Researcher: A tyrosine on the target's strands touches two helices of our 65-residue minibinder. The target is a Fusobacterium beta-lactamase-inhibitor-like, PepSY-like domain-containing protein.

Its sequence, possibly a single domain, is: MKKLLIISLFIISALSFADNNPYDYVEDKLQLKYVELTDGKNKLDIDDIDVGSFNNKIYVNMEVEAFSGDGGWSKFDKASYDKIATQIADDIRKMTNTSDKIEITLVLEREIGKDMLLHEGEY

The starting binder is: QLREFSEGELKAAYYVYFRYELYKRDPDAKEELEKVKKEFEEMIKNPEFAEQFIAFYRRRLRRRR

Predicted structure:
Amino acid sequence: MKKLLIISLFIISALSFADNNPYDYVEDKLQLKYVELTDGKNKLDIDDIDVGSFNNKIYVNMEVEAFSGDGGWSKFDKASYDKIATQIADDIRKMTNTSDKIEITLVLEREIGKDMLLHEGEY
Amino acid sequence: QLREFSEGELKAAYYVYFRYELYKRDPDAKEELEKVKKEFEEMIKNPEFAEQFIAFYRRRLRRRR
């Protein structure tokens, strides 16, 4: 009984002080700006962008959706993707005022099939 | 709990572990698998962080594998 009371007080206090996570703001801004990946001919809808950091490195996970297969990734111009990923990294550095290395992972979520890693790179 | 780690740190570890799971399924990604495994092992060297990561991971339960 005493442990539950103490835990409840900690939880309430943590909730009162936990609302200044800079990556929540970064994620919100990115998701408003980046709703799809396009190379002018092909497009992939961006479903989610998550941002975290550990030991001065920023990790971005970007999820796109398809029904099945590779969502058209094999036809997507990879130089166009790298330009978009570079722009995302630049936006993160501006919003966080850092020059940290940024790793961006692109994952495909599928209705039929398991998640598929499409690309990983540092920007 | 002695120290609370940020959600940003826990998310970073979560997505490194997520890449590890994806690379495990790719027989041609052995070097990438070993690299990400070592990266994750460095993150969880701190037992307090490892404990909080396990709790965080259980709350985010992976259904897409």

Modeller: That is target Tyr59, on a sheet bordered by acidic residues. The binder's first helix makes most of the contacts. Every structure and binding verdict here comes from computation, not experiment.

Researcher: The first round is E7G with G8E. Binder Glu7 grazes target Asn21, and Gly8 makes a backbone-to-backbone hydrogen bond with target Ser53. Is predicted binding up, down or flat?

Modeller: Far down, with no reliable pose, so the starting design stays. Glutamate may not fit where the backbones meet, though glycine could also loosen the helix.

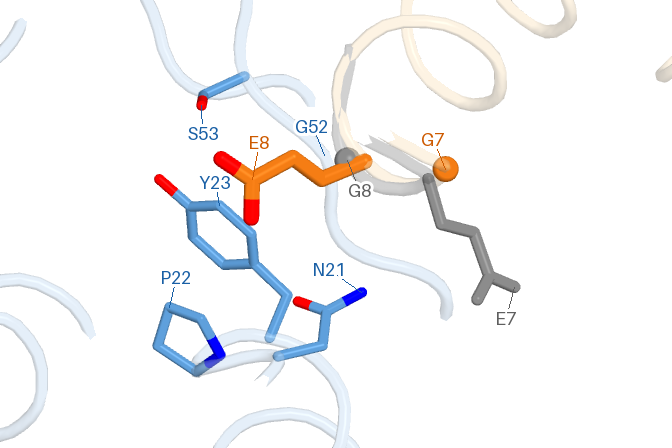
G8E and E7G near target Asn21 and Ser53, with old side chains gray, new ones orange and target residues blue. Only one of the repeated predictions is pictured each time, with dashes for its possible hydrogen bonds; the text counts only contacts that most of the models share.

Researcher: Next, F18I with E39R. Phe18 rests against target Val107 and Asp115. Glu39, on the second helix, pairs with target Lys57 and hydrogen-bonds to Tyr59. Would this be predicted to bind less well?

Modeller: Yes, much less well, and it finds no clear placement. Arginine may repel target Lys57, but the loss of the ring is confounded with that.

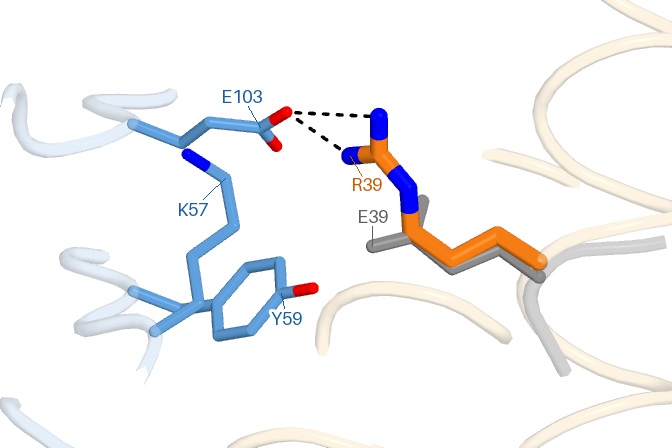
E39R beside target Lys57, Tyr59 and Glu103.

Researcher: Binder Ala12 sits against target Ser53 and Tyr59, while Arg19 forms salt bridges with target Glu103 and Glu120. Would you expect A12V with R19Q to help?

Modeller: No, it should hinder engagement badly, leaving no dependable pose. Valine may crowd the sheet, and neutral glutamine cannot form salt bridges.

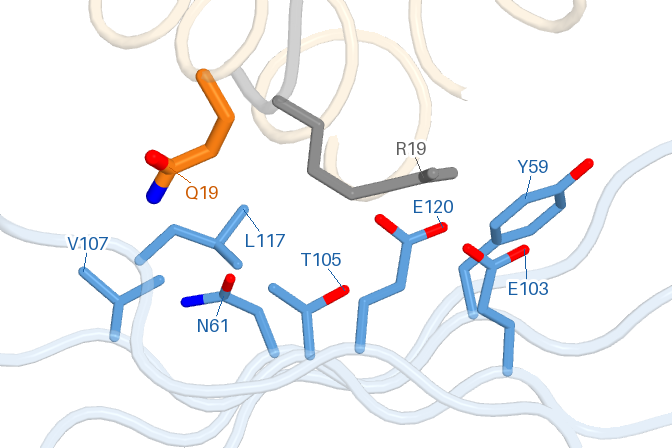
R19Q near target Glu103, Thr105 and Glu120.

Researcher: Binder Tyr15 hydrogen-bonds to target Asp50 and touches Asn61, and Val16 meets target Tyr59. Can Y15T with V16Y out-bind the start in prediction?

Modeller: No, it falls far short, with its position unresolved. Threonine probably covers too little surface, and tyrosine may be too bulky at 16.

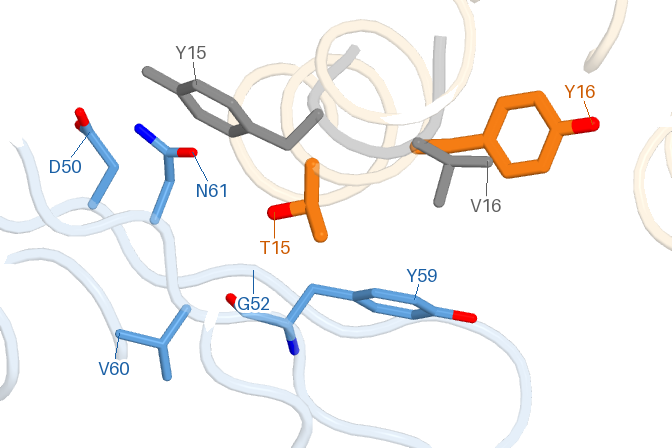
Y15T and V16Y near target Asp50, Tyr59 and Asn61.

Researcher: Now R25D with R64H. Arg25 lies against target Lys114, despite their like charges, and hydrogen-bonds to the backbone of target Asp115. Arg64 has no stable partner. Up, down or flat?

Modeller: Predicted binding is sharply down, without a trustworthy pose. Aspartate cannot donate that hydrogen bond and may be repelled by target Asp115.

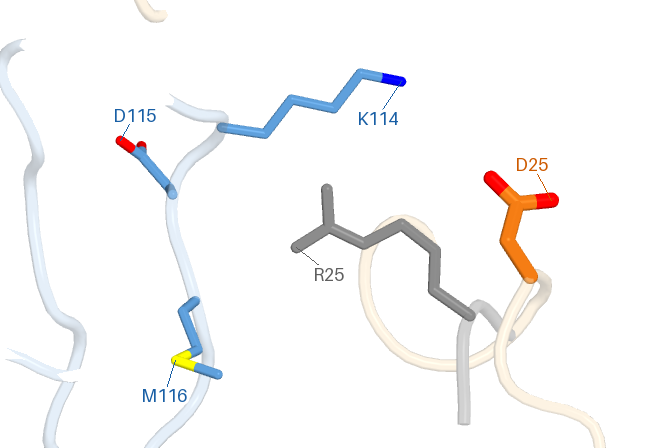
R25D beside target Lys114, Asp115 and Met116.

Researcher: F18I returns with Y23F. Phe18 covers target Val107, and Tyr23 touches target Leu117 and hydrogen-bonds to Glu120. Would the modelled binding be weaker?

Modeller: Yes, far weaker, with no settled arrangement. Both losses involving F18I cast suspicion on isoleucine, but the missing hydroxyl could matter too.

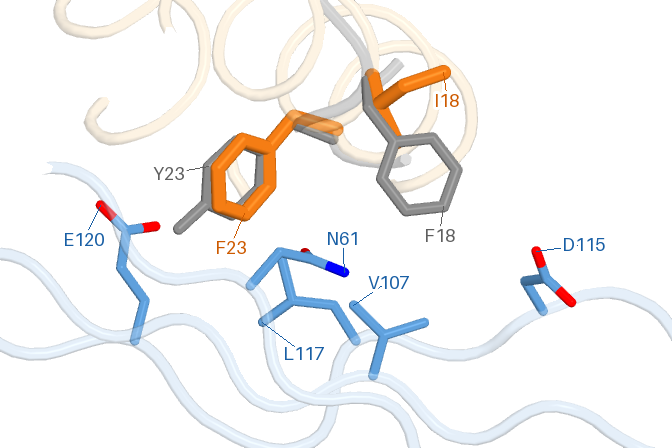
Y23F and F18I near target Val107, Leu117 and Glu120.

Researcher: Would you expect R19N with L22W to help? Arg19 holds the target's glutamate pair, and Leu22 contacts target Asp115 and Leu117.

Modeller: No, it should hinder engagement severely, and no convincing complex emerges. Losing the charge at 19 is again a plausible cause, as is tryptophan's bulk.

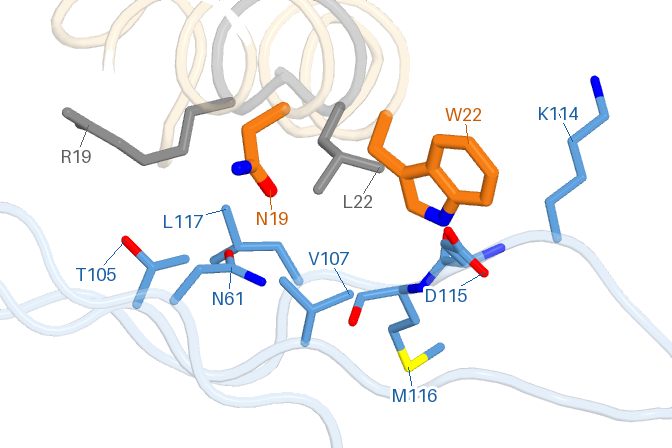
R19N and L22W near target Thr105, Asp115 and Leu117.

Researcher: Take Y15L with R58N. Tyr15 hydrogen-bonds to target Asp50, while Arg58, on the third helix, makes no lasting contact. Can this out-bind the start?

Modeller: Yes, it is predicted to, and both changes carry forward. The pose shifts, and Leu15 lies against target Asp50, Tyr59 and Asn61. Nonpolar coverage seems to matter more here than the hydrogen bond.

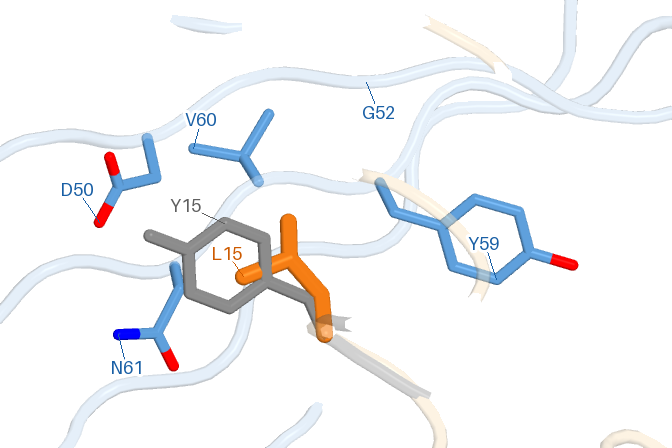
Y15L beside target Asp50, Tyr59 and Asn61.

Researcher: Next come E7D and N58R. Glu7 now rests on target Asn20 and Asn21, and Asn58 has no regular partner. Is predicted binding up, down or flat?

Modeller: Flat, so neither is kept. Asp7 hydrogen-bonds to target Asn20's backbone but approaches the like-charged Asp19, effects that may cancel. Binder Arg64 also gains a salt bridge with target Asp115. The tie with Arg58 restored suggests that Leu15 drove the earlier gain.

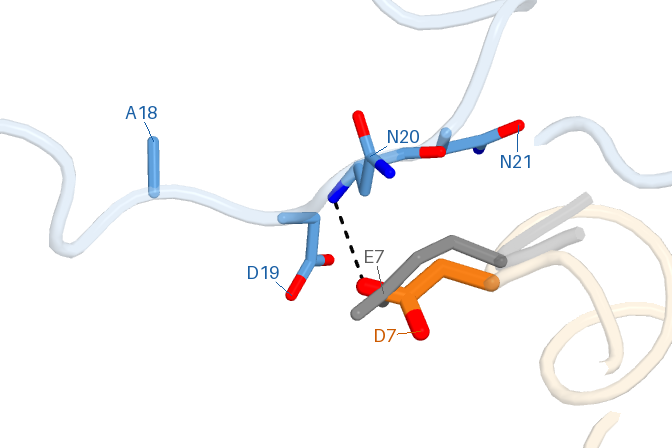
E7D near target Asp19, Asn20 and Asn21.

Researcher: Binder Phe18 still touches target Val107, and Arg19 bridges the target glutamates. Would F18H with R19G bind less well than the best design so far?

Modeller: Yes, far less well in prediction, with no reliable pose. Glycine removes the salt bridges and may weaken the helix, obscuring histidine's effect.

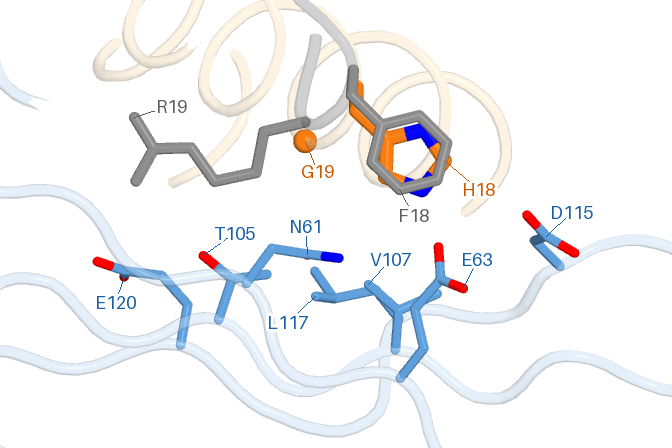
F18H and R19G near target Val107, Asp115 and Glu120.

Researcher: Would you expect E9F with R59H to help? Glu9 leans on target Phe54, and Arg59 has no consistent contact.

Modeller: No, it should hinder engagement greatly, and the placement becomes uncertain. Two aromatic rings might seem compatible, and the contacts don't explain this loss.

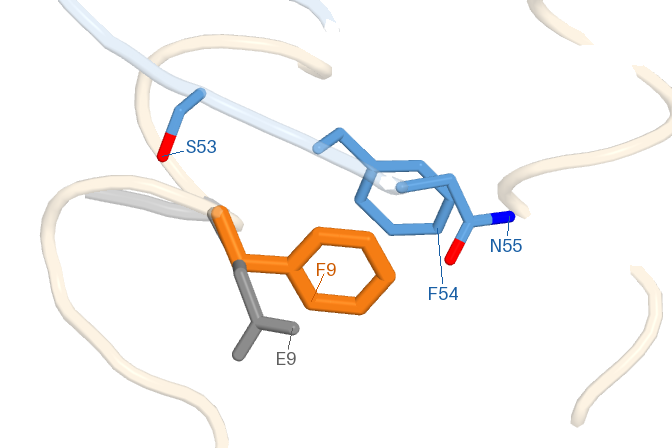
E9F beside target Ser53, Phe54 and Asn55.

Researcher: Binder Met43, on the second helix, spans target Phe54 and Tyr59, while Leu61 lacks a steady partner. Can M43Q with L61F out-bind the best design so far?

Modeller: No, it is predicted to fall far short. The binder shifts, Gln43 keeps target Phe54 but loses Tyr59, and Phe61 gains no contact. A polar amide probably suits those rings less than methionine does.

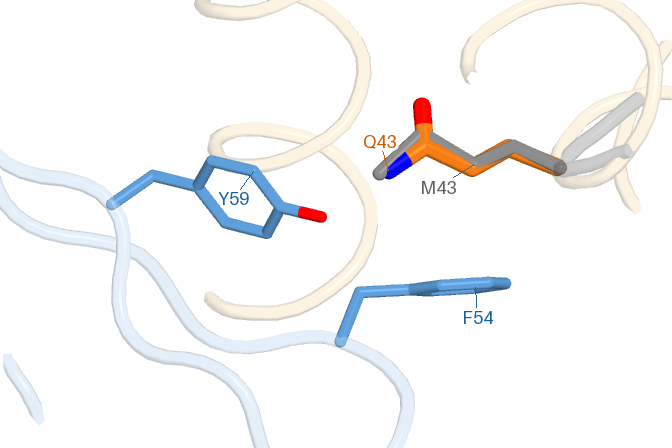
M43Q beside target Phe54 and Tyr59.

Researcher: Now G8A with R19K. Gly8 bonds to target Ser53's backbone, and Arg19 touches target Thr105 while bridging Glu103 and Glu120. Up, down or flat?

Modeller: Up in prediction, and both changes are kept. In a shifted pose, Ala8 retains the backbone bond and adds contact with target Pro22 and Tyr23. Lys19 preserves the salt bridges and trades target Thr105 for Leu117. A methyl filling a small gap could explain the gain, but lysine may contribute.

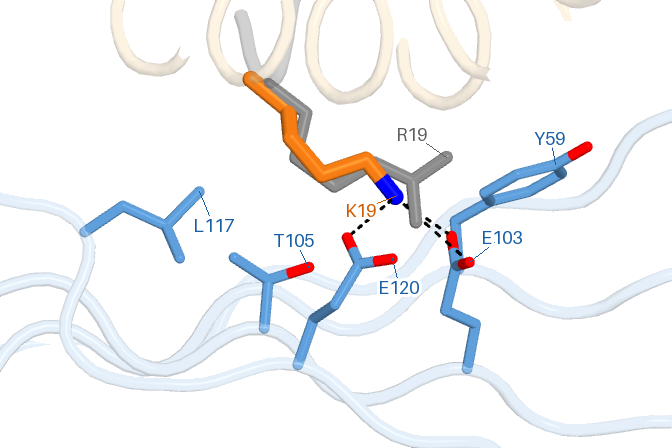
R19K near target Glu103, Leu117 and Glu120.

Researcher: Binder Ala12 now nestles against target Gly52, Ser53 and Tyr59, and Lys19 holds the glutamates. Would A12R with K19R be predicted to bind less well?

Modeller: Yes, by a wide margin, with no clear pose. Arginine at 19 works in earlier designs, so crowding at 12 is the likelier cause.

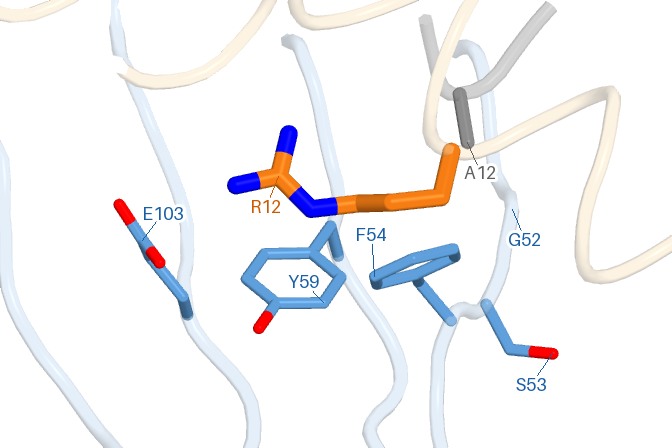
A12R beside target Gly52, Ser53 and Tyr59.

Researcher: Would you expect K19L with R59W to help? Lys19 pairs with target Glu103 and Glu120, while Arg59 only brushes target Leu15, Ser16 and Asp19.

Modeller: No, it should hinder engagement heavily, leaving no credible placement. Every uncharged replacement at 19 accompanies a large loss, suggesting the charge matters, although none is tested alone.

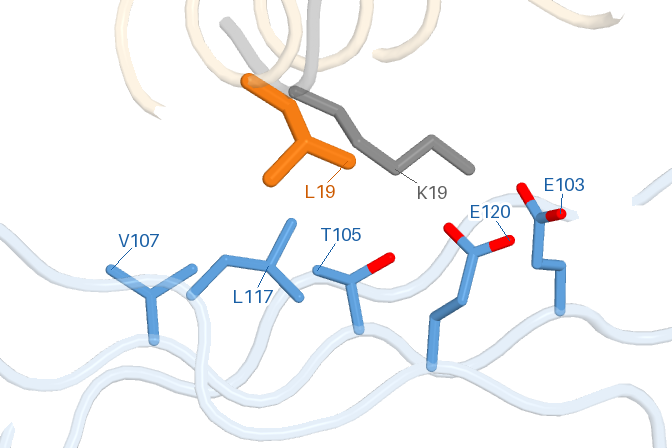
K19L near target Glu103, Leu117 and Glu120.

Researcher: Binder Glu7 now hydrogen-bonds to the backbone of target Asn20 and Asn21, and Leu15 covers target Asp50, Tyr59 and Asn61. Can E7D with L15T out-bind the best design so far?

Modeller: No, its predicted binding falls far short. The pose moves, Asp7 only skims those asparagines, and Thr15 keeps just target Tyr59. New contacts with target Gly52 and Thr105 don't compensate. Since E7D appears in an earlier tie, threonine's reduced coverage is the main suspect.

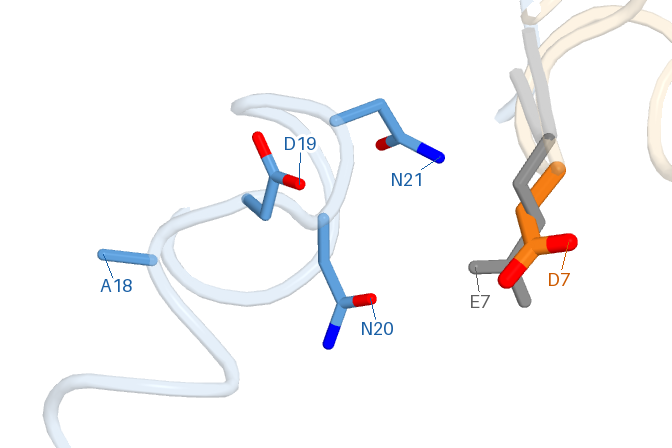
E7D beside target Ala18, Asp19, Asn20 and Asn21.

Researcher: Consider A12I with Y23D. Ala12 sits close against the sheet, and binder Tyr23 contacts target Leu117 and Glu120. Is computed binding up, down or flat?

Modeller: Steeply down, with no dependable pose. Isoleucine may overfill position 12, and aspartate may repel target Glu120.

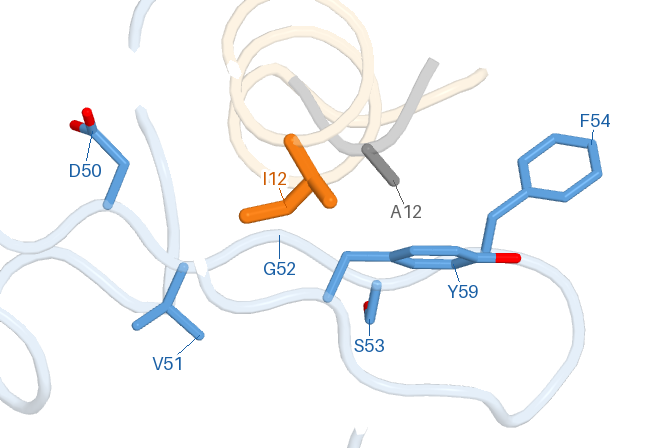
A12I near target Gly52, Ser53 and Tyr59.

Researcher: This round pairs L15F with F18R. Leu15 lies on target Asp50, Tyr59 and Asn61, and Phe18 touches only target Val107. Would it bind less well?

Modeller: No, it is predicted to bind better, and both changes stay. The pose shifts, Phe15 keeps leucine's partners, and Arg18 forms salt bridges with target Glu63, Glu109 and Asp115. Target Gly52 now meets binder Ala8 instead of Ala12, and binder Lys19 reaches target Thr105. Matching that acidic cluster plausibly helps, though the larger ring at 15 may share the credit.

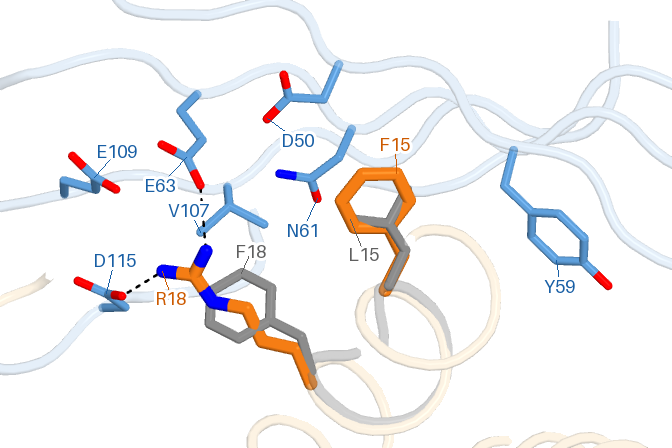
L15F and F18R near target Tyr59, Glu63, Glu109 and Asp115.

Researcher: Would you expect F5K with Y17F to help? Phe5, in a loop, just grazes target Asn20, and Tyr17 has no persistent contact.

Modeller: No, predicted engagement seems unaffected, so neither is kept. Neither new side chain holds the target, which probably explains the tie. Binder Phe15 gains contact with target Val51, while binder Lys11 loses its packing against target Asp50.

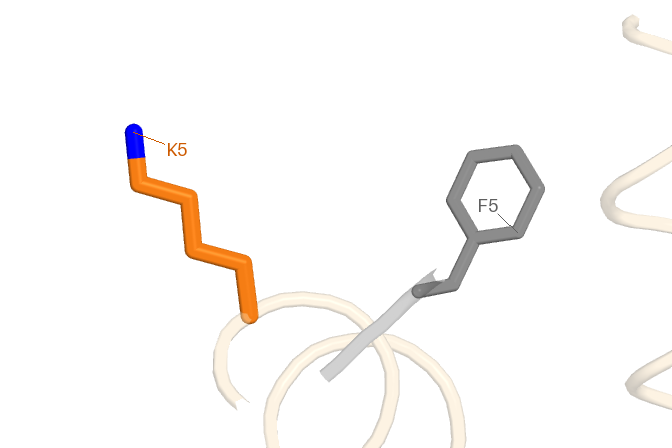
F5K, with no target residue close enough to be drawn.

Researcher: Which design is best overall?

Modeller: The one carrying G8A, Y15F, F18R, R19K and R58N. It is predicted to bind far better than the start, with a confidently modelled interface.

Its sequence is: QLREFSEAELKAAYFVYRKYELYKRDPDAKEELEKVKKEFEEMIKNPEFAEQFIAFYNRRLRRRR

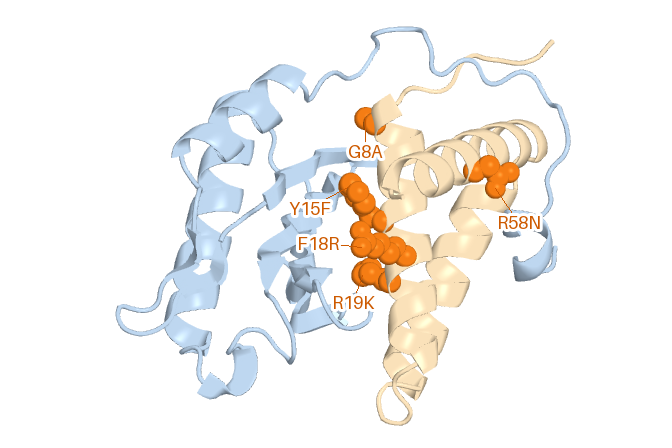
The final complex, with target pale blue, binder pale orange and side chains that differ from the start as orange spheres.

Researcher: What does this target want from a binder?

Modeller: The predictions favor a helix that meets the target's acidic groups with positive charges: binder Lys11 for Glu27 and Asp50, binder Arg18 for Glu63, Glu109 and Asp115, and binder Lys19 for Glu103 and Glu120. They favor alanine at 8 and 12, close to the sheet, and a substantial nonpolar side chain, phenylalanine or leucine, at 15.

Around that core, binder Val16, Met43 and Phe49 cover the target's Tyr59 and Phe54 patch. Binder Glu9, Leu22, Tyr23, Arg25 and Glu39 add packing or polar bonds and appear worth keeping.

The predictions disfavor bulk at 12, threonine at 15, an uncharged residue at 19, glutamine at 43 and reversed charges at 25 or 39. Because the changes come in pairs, each of these single-position preferences remains an inference.